# Mutations in a minibinder against a MoaD/ThiS family protein

The target is a bacterial MoaD/ThiS family protein.

Target sequence: MPEVWLPPKMQRLIGGQDRVMVAGNTVRKIIDNLEEMYPGIKYELYYEEEDLLMPGISVIIDGEPSQLGLLEHVREDSEVHFLPALGGGI

Starting minibinder sequence: SRRELFRRFHRKLGRGDPTAEEFEAFLDELLEQEDFSDRQIRRIARVVYAAFRGDPAILERFLRRVRRRR

Predicted structure:
């Protein structure tokens, strides 16, 4: 299973852990599976109005910043980091 | 290692904003990774900058250093 690291603000939703093992071969499927495991977490990661990652969330997979967002492929041994993307916003 | 670099970075975000010295140390360690191309290094630096609300002058000097490596 991919190892998924969540932004600090969301870690309460998974019992205070910084990471969780989550099935899925795309970022979208990982988010959907996270929601099944921890109801409410998809609201933090997914922007329903545009069918995109939430504005202010970025994802790095195995050290590579995602270009495809929800469509990005994930391997079974991947390490997925969801990060805040707050820079320069003022 | 690559994994340890990103794990430390992610945990640092949980403790609050990094200092300018901590941001610069991450960037120096990133340059030491032999598995990344210059393009990947630049992309990672921008994502980390955005996540840390980093100092733009530190980012700009770093990006110049990446160009000068050749």
């Amino acid at each position: 299973m991919p190892e998924v690291w969540l932004p600090p603000k969301m870690q309460r939703l998974i019992g205070g852990q910084d990471r969780v093992m989550v099935a899925g071969n795309t970022v979208r499927k990982i988010i959907d599976n996270l929601e099944e495991m921890y109801p409410g977490i998809k609201y933090e990661l997914y922007y329903e109005e545009e069918d995109l990652l939430m504005p202010g969330i970025s994802v790095i997979i195995d050290g590579e910043p995602s270009q495809l967002g929800l469509l990005e492929h994930v391997r079974e041994d991947s390490e997925v980091h969801f990060l805040p993307a707050l820079g320069g916003g003022i | 290692s690559r994994r340890e670099l990103f794990r430390r970075f992610h945990r640092k975000l949980g403790r609050g904003d990094p200092t300018a010295e901590e941001f610069e140390a991450f960037l120096d360690e990133l340059l030491e990774q032999e598995d990344f191309s210059d393009r990947q290094i630049r992309r990672i630096a921008r994502v980390v900058y955005a996540a840390f609300r980093g100092d733009p002058a530190i980012l700009e000097r770093f990006l110049r250093r990446v160009r000068r490596r050749r």

All structures and outcomes described here are computed, and none has been confirmed by experiment.

## Ala50Gly/Phe52Tyr

Ala50Gly/Phe52Tyr, in binder helix 3, is predicted to boost binding over the starting design. Ala50 forms backbone hydrogen bonds with target Leu86 and Gly87, whereas Gly50 only grazes target Pro84, Ala85 and Leu86. Neither side chain at position 52 keeps a target contact. Elsewhere, binder Arg53 settles against target Leu86 and binder Phe9 leaves target Leu83. These contacts do not clearly explain the gain. The design becomes the parent, on which mutations are made until another improves on it.

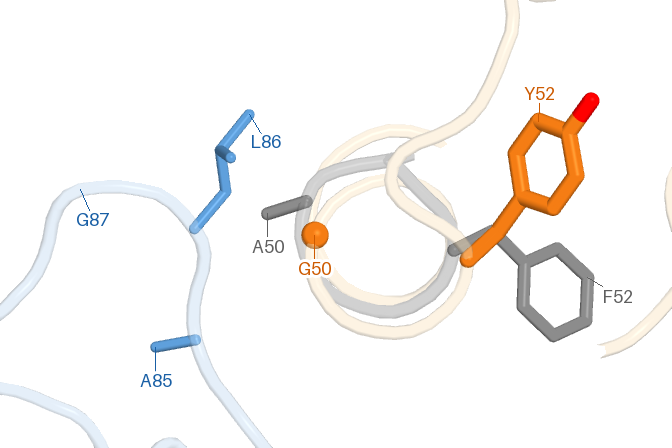
Ala50Gly/Phe52Tyr, with old side chains in gray, new ones in orange, and target Ala85, Leu86 and Gly87 in blue. The close-ups each come from a single predicted structure, whose polar contacts are dashed; the text counts only contacts that most of the models share.

## Arg2Ile/Arg7Leu/Ile44Ala/Ala51Ile

The calculation strongly disfavors Arg2Ile/Arg7Leu/Ile44Ala/Ala51Ile and finds no reliable binding mode. In the parent, Arg2 hydrogen-bonds to the backbone of target Asp62, Arg7 forms salt bridges with target Glu3 and Glu79, Ile44 rests on target Pro65, and Ala51 brushes target Pro84. Lost polar contacts and altered packing could both contribute.

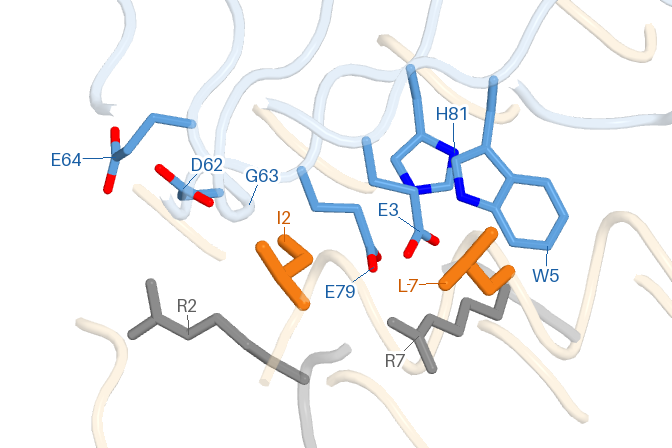
Arg7Leu and Arg2Ile superposed on the parent's pose, near target Glu3, Trp5, Asp62 and Glu79.

## Arg7Tyr/Ile44Val

Arg7Tyr/Ile44Val comes out far behind in the prediction, with the binder's placement uncertain. Tyrosine might lie against target Trp5 as Arg7 does, but it has no positive charge for the nearby glutamates. Valine shortens the side chain facing target Pro65. This design cannot separate the two effects.

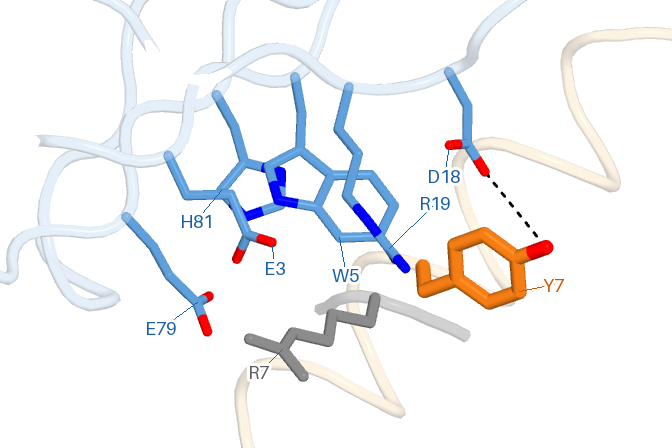
Arg7Tyr with target Glu3, Trp5 and Glu79.

## Ile44Leu/Arg53Leu

Ile44Leu/Arg53Leu brings a large predicted loss and yields no dependable complex. In the parent, Ile44 contacts target Pro65, and loop residue Arg53 contacts target Leu86. Leucine should suit both nonpolar partners, so shape or the lost charge may matter more than hydrophobicity.

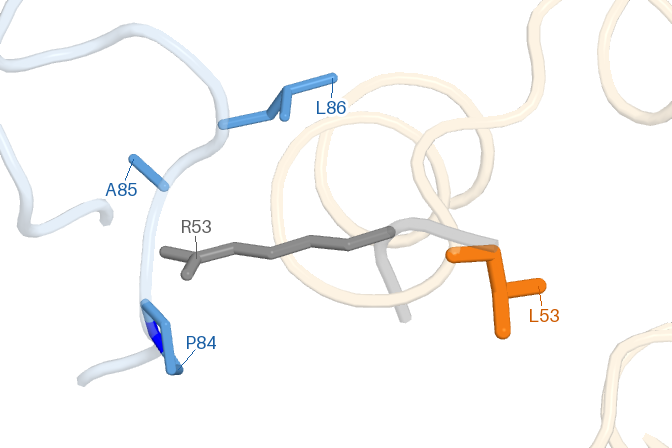
Arg53Leu overlaid on the parent's pose, beside target Pro84, Ala85 and Leu86.

## Arg11Leu/Leu13Met

With Arg11Leu/Leu13Met in helix 1, the modelled interaction gets much weaker and its geometry is unresolved. Binder Arg11 lies on target Trp5 and pairs with target Asp18, though close to the like charge of target Arg19. Binder Leu13 meets target Pro8. The lost salt bridge or the more flexible methionine may outweigh any relief of repulsion.

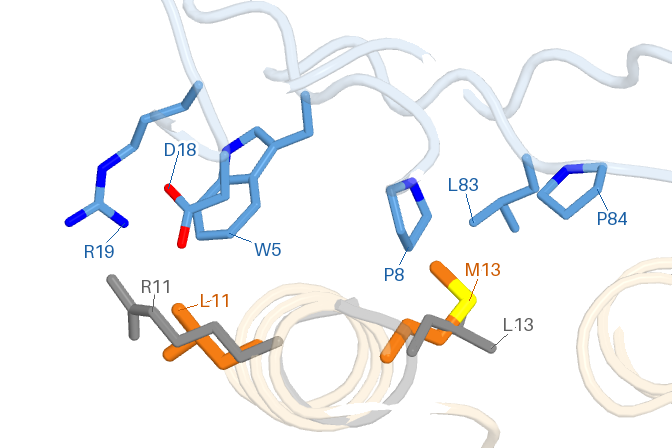
Arg11Leu/Leu13Met with target Trp5, Pro8, Asp18 and Arg19.

## Arg2Ala/Phe6Val/Val47Ile/Arg53Pro

Arg2Ala/Phe6Val/Val47Ile/Arg53Pro is predicted to diminish binding sharply, and no new contacts can be assigned. The parent's Phe6 and Val47 both press on target Ile60, while its Arg2 and Arg53 reach target Asp62 and Leu86, respectively. Central packing and both edges change together, so the cause is unclear.

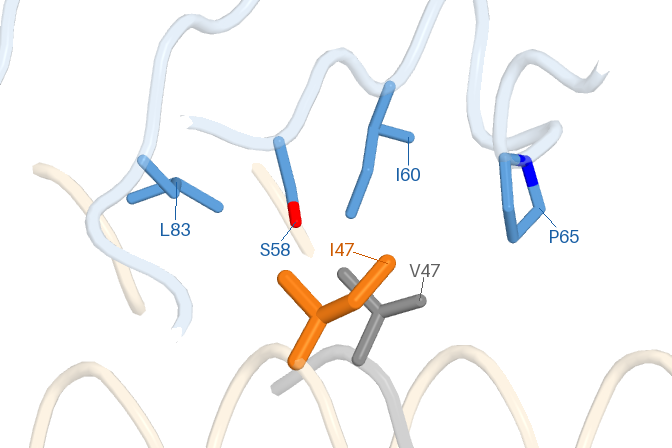
Val47Ile among target Ser58, Ile60, Pro65 and Leu83.

## Arg3Gln

The single mutation Arg3Gln is heavily disfavored by the calculation, which can no longer place the binder with confidence. From helix 1, Arg3 forms salt bridges with target Asp62 and Glu79 and a hydrogen bond to the backbone of target Asp77. Glutamine can donate hydrogen bonds but is shorter and neutral, suggesting that this acidic patch needs arginine's charge, reach or both.

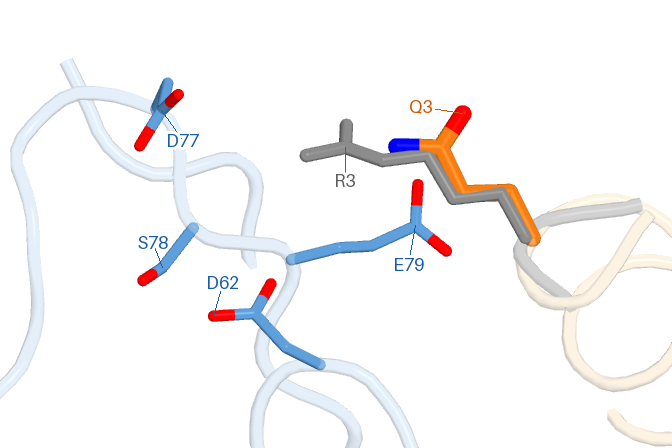
Arg3Gln with target Asp62, Asp77 and Glu79.

## Gly14Ser

Gly14Ser comes out ahead in the prediction and is carried into the new parent. Gly14, in helix 1, makes only glancing contact with target Pro8, whereas Ser14 hydrogen-bonds to target Gln11. The added bond plausibly explains the gain, and replacing a flexible glycine may also steady the helix.

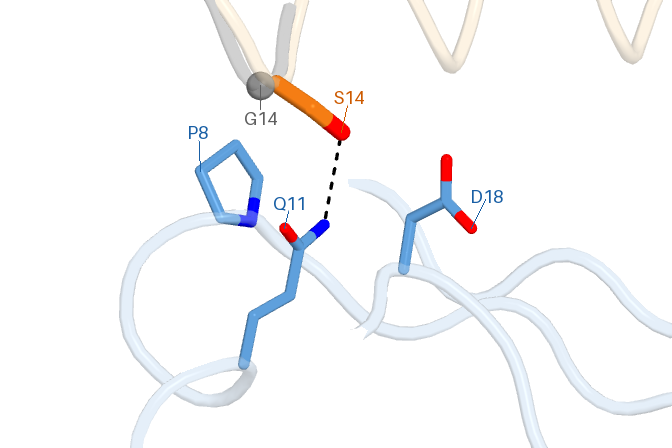
Gly14Ser with target Pro8, Gln11 and Asp18.

## Arg7Gln/His10Tyr/Ile44Thr/Arg53Trp

A large predicted loss follows Arg7Gln/His10Tyr/Ile44Thr/Arg53Trp, leaving no trustworthy pose. The parent's His10 nestles among target Trp5, His81 and Leu83, hydrogen-bonding to His81 and the Leu6 backbone. The larger tyrosine probably cannot reproduce that arrangement. However, the binder also gives up the Arg7 charge, the nonpolar Ile44, and Arg53, which bonds to the backbone of target Ala85.

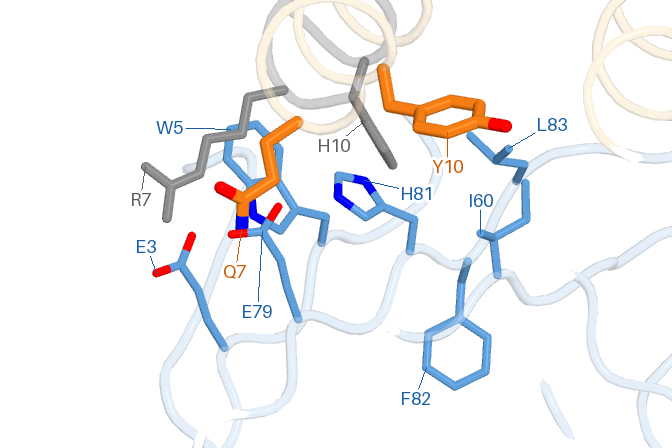
His10Tyr and Arg7Gln placed on the parent's pose, with target Trp5, Glu79, His81 and Leu83.

## Arg7Glu/Ser14Val

Arg7Glu/Ser14Val falls far behind in the prediction and has no well-defined bound position. Glu7 would face target Glu3 and Glu79, likely turning attraction into repulsion. Val14 lacks the hydroxyl that serine offers to target Gln11.

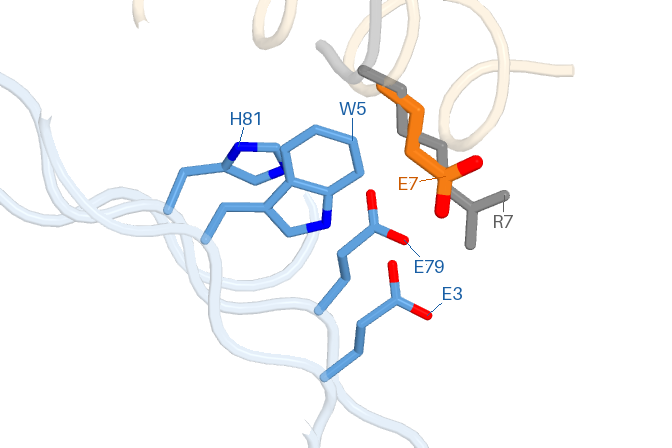
Arg7Glu superposed on the parent's pose, near target Glu3, Trp5 and Glu79.

## Val47Leu/Gly50Ser

The modelled interaction gets far weaker with Val47Leu/Gly50Ser, and the new contacts are indeterminate. Binder Val47 sits against target Ile60 and Pro65, where leucine's different branching may fit poorly. Serine could also crowd target Pro84 to Leu86, a stretch that Gly50 merely skims.

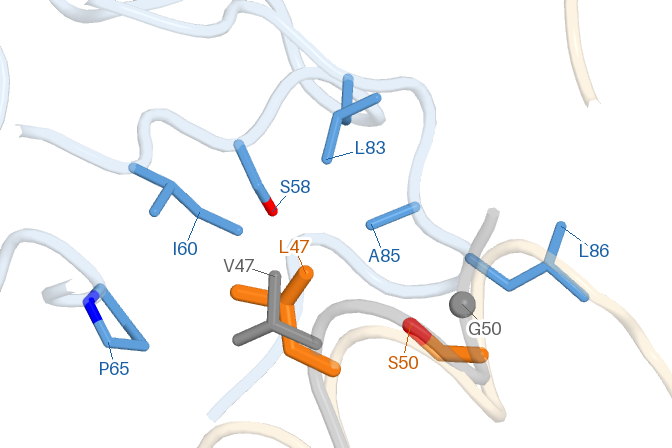
Val47Leu/Gly50Ser with target Ile60, Pro65, Ala85 and Leu86.

## Arg43Leu

Arg43Leu leaves predicted binding about the same and is not retained. This helix 3 position trades a salt bridge with target Glu64 for nonpolar contact with target Pro65. The packing may compensate, or the bridge may contribute little.

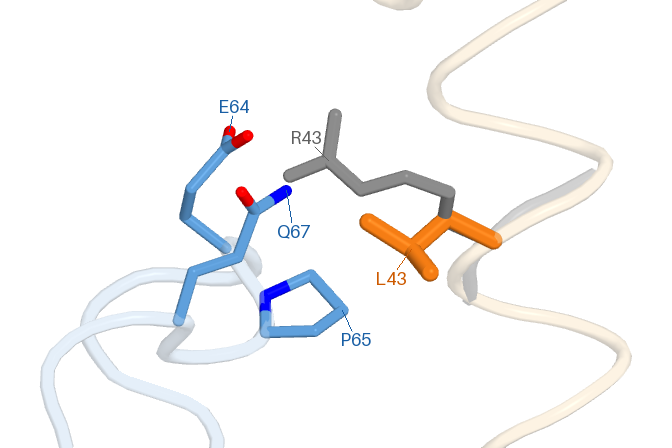
Arg43Leu with target Glu64, Pro65 and Gln67.

## Arg2Ala/Arg53Pro

Arg2Ala/Arg53Pro is strongly disfavored by the calculation. The two arginines' hydrogen bonds to the target backbone, at Asp62 and Ala85, disappear, and binder Tyr49 loses its contact with target Leu86. In return, Pro53 lies against target Leu86 and Gly87, binder Gly50 gains a backbone hydrogen bond to Leu86, and binder Ala51 meets target Pro84. These additions apparently fail to compensate, perhaps because proline constrains the binder loop.

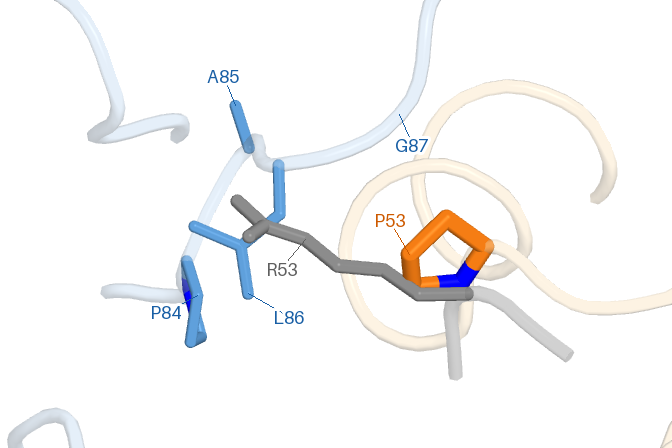
Arg53Pro beside target Pro84, Ala85, Leu86 and Gly87.

## Ser14Asn/Val47Phe

Ser14Asn/Val47Phe is predicted to diminish binding greatly, and no convincing complex emerges. A phenyl ring may be too bulky for the space Val47 fills beside target Ile60 and Pro65. Asparagine, although polar, may not preserve the Ser14 bond to target Gln11.

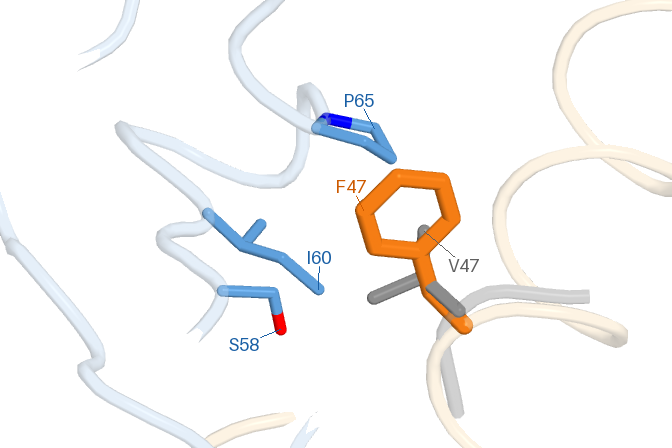
Val47Phe with target Ser58, Ile60 and Pro65.

## Arg2Ala/Ile44Val

Arg2Ala/Ile44Val gives a predicted gain and becomes the parent. Ala2 forfeits the hydrogen bond to target Asp62, while Val44 stays on target Pro65. Binder Gln40 gains a hydrogen bond to the backbone of target Gly63 and packing against target Glu64, possibly because the smaller valine lets helix 3 settle differently.

Both mutations appear in disfavored designs above. Their acceptance here points to Arg7Tyr and Arg53Pro as the likelier liabilities in those pairs, although the sequence backgrounds differ.

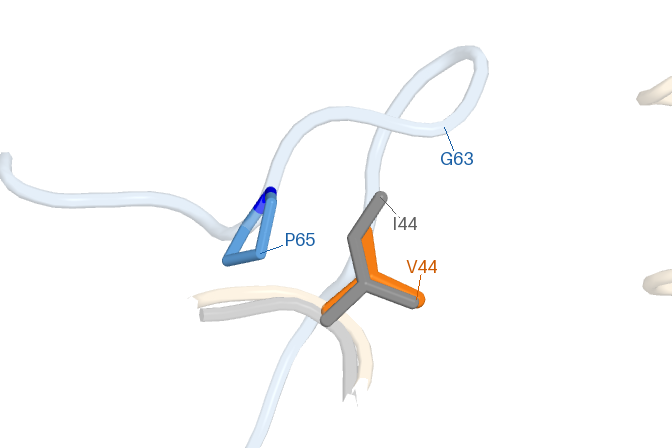
Ile44Val with target Gly63 and Pro65.

## Phe6Val/Ala25Ser/Phe36Leu/Val47Ile

The calculation favors Phe6Val/Ala25Ser/Phe36Leu/Val47Ile, and all four mutations are carried forward. Val6 keeps phenylalanine's contacts with target Ile60 and His81, but not Gly63. Ile47 stays on target Ile60 and exchanges Pro65 for Ser58 and Leu83. Loop residue Leu36 leans on target Glu64, whereas Phe36 scarcely reaches target Gly63. Position 25, in helix 2, remains outside the interface.

Along helix 1, Ala2, Arg3 and His10 gain packing with target Gly63, Asp62 and Leu6, respectively. Binder Arg7 loses its bridge to target Glu3 and its packing against Glu79, and binder Leu13 leaves target Pro84. A smaller residue at 6 and a larger one at 47 may complement each other around Ile60, but no mutation can be credited alone.

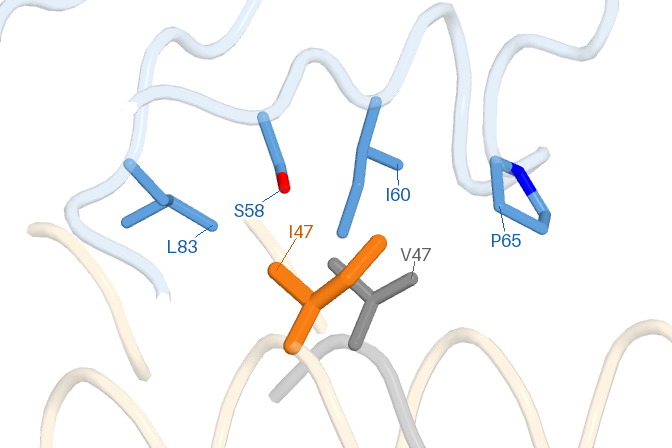
Val47Ile with target Ser58, Ile60, Pro65 and Leu83.

## Arg42Glu

Arg42Glu comes out roughly level in the prediction, so the parent is kept. Neither side chain at this helix 3 position engages the target consistently, which probably explains why charge reversal is tolerated.

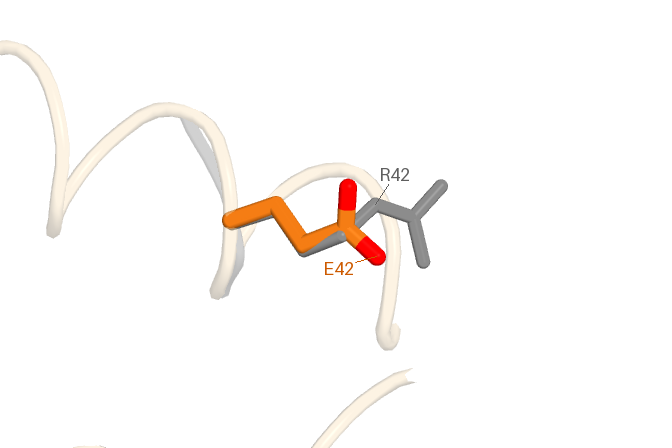
Arg42Glu, with no target residue near enough to be drawn.

## What the predictions favor

The best design combines Arg2Ala/Phe6Val/Gly14Ser/Ala25Ser/Phe36Leu/Ile44Val/Val47Ile/Ala50Gly/Phe52Tyr. It comes out far ahead of the starting design, with a confidently predicted interface.

Best design sequence: SARELVRRFHRKLSRGDPTAEEFESFLDELLEQEDLSDRQIRRVARIVYGAYRGDPAILERFLRRVRRRR

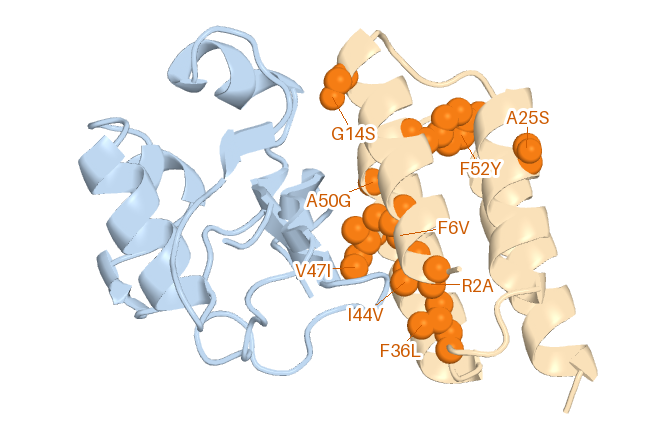
The whole complex, with the target in pale blue, the binder in pale orange, and side chains that differ from the start as orange spheres.

On binder helix 1, the predictions favor arginines at positions 3 and 7, facing the acidic patch of target Asp62 and Glu79. The evidence is direct for Arg3 and comes from combined mutations for Arg7. They also favor a small hydrogen-bonding serine at 14, opposite target Gln11. His10 and Arg11, both against target Trp5, appear worth keeping, though neither is mutated alone.

Around target Ile60, Pro65 and Leu83, the preferred combination is compact and aliphatic: binder Val6, Val44 and Ile47, with Leu36 nearby. Binder positions 42 and 43 each tolerate the loss of arginine.

The predictions argue against neutralizing Arg3, and against designs with a neutral or acidic residue at 7, leucine or phenylalanine at 47, alanine, leucine or threonine at 44, or a replacement for Arg53. Apart from Arg3, these cautions rest on combined mutations, and a mutation from a disfavored design can still belong in a favored one.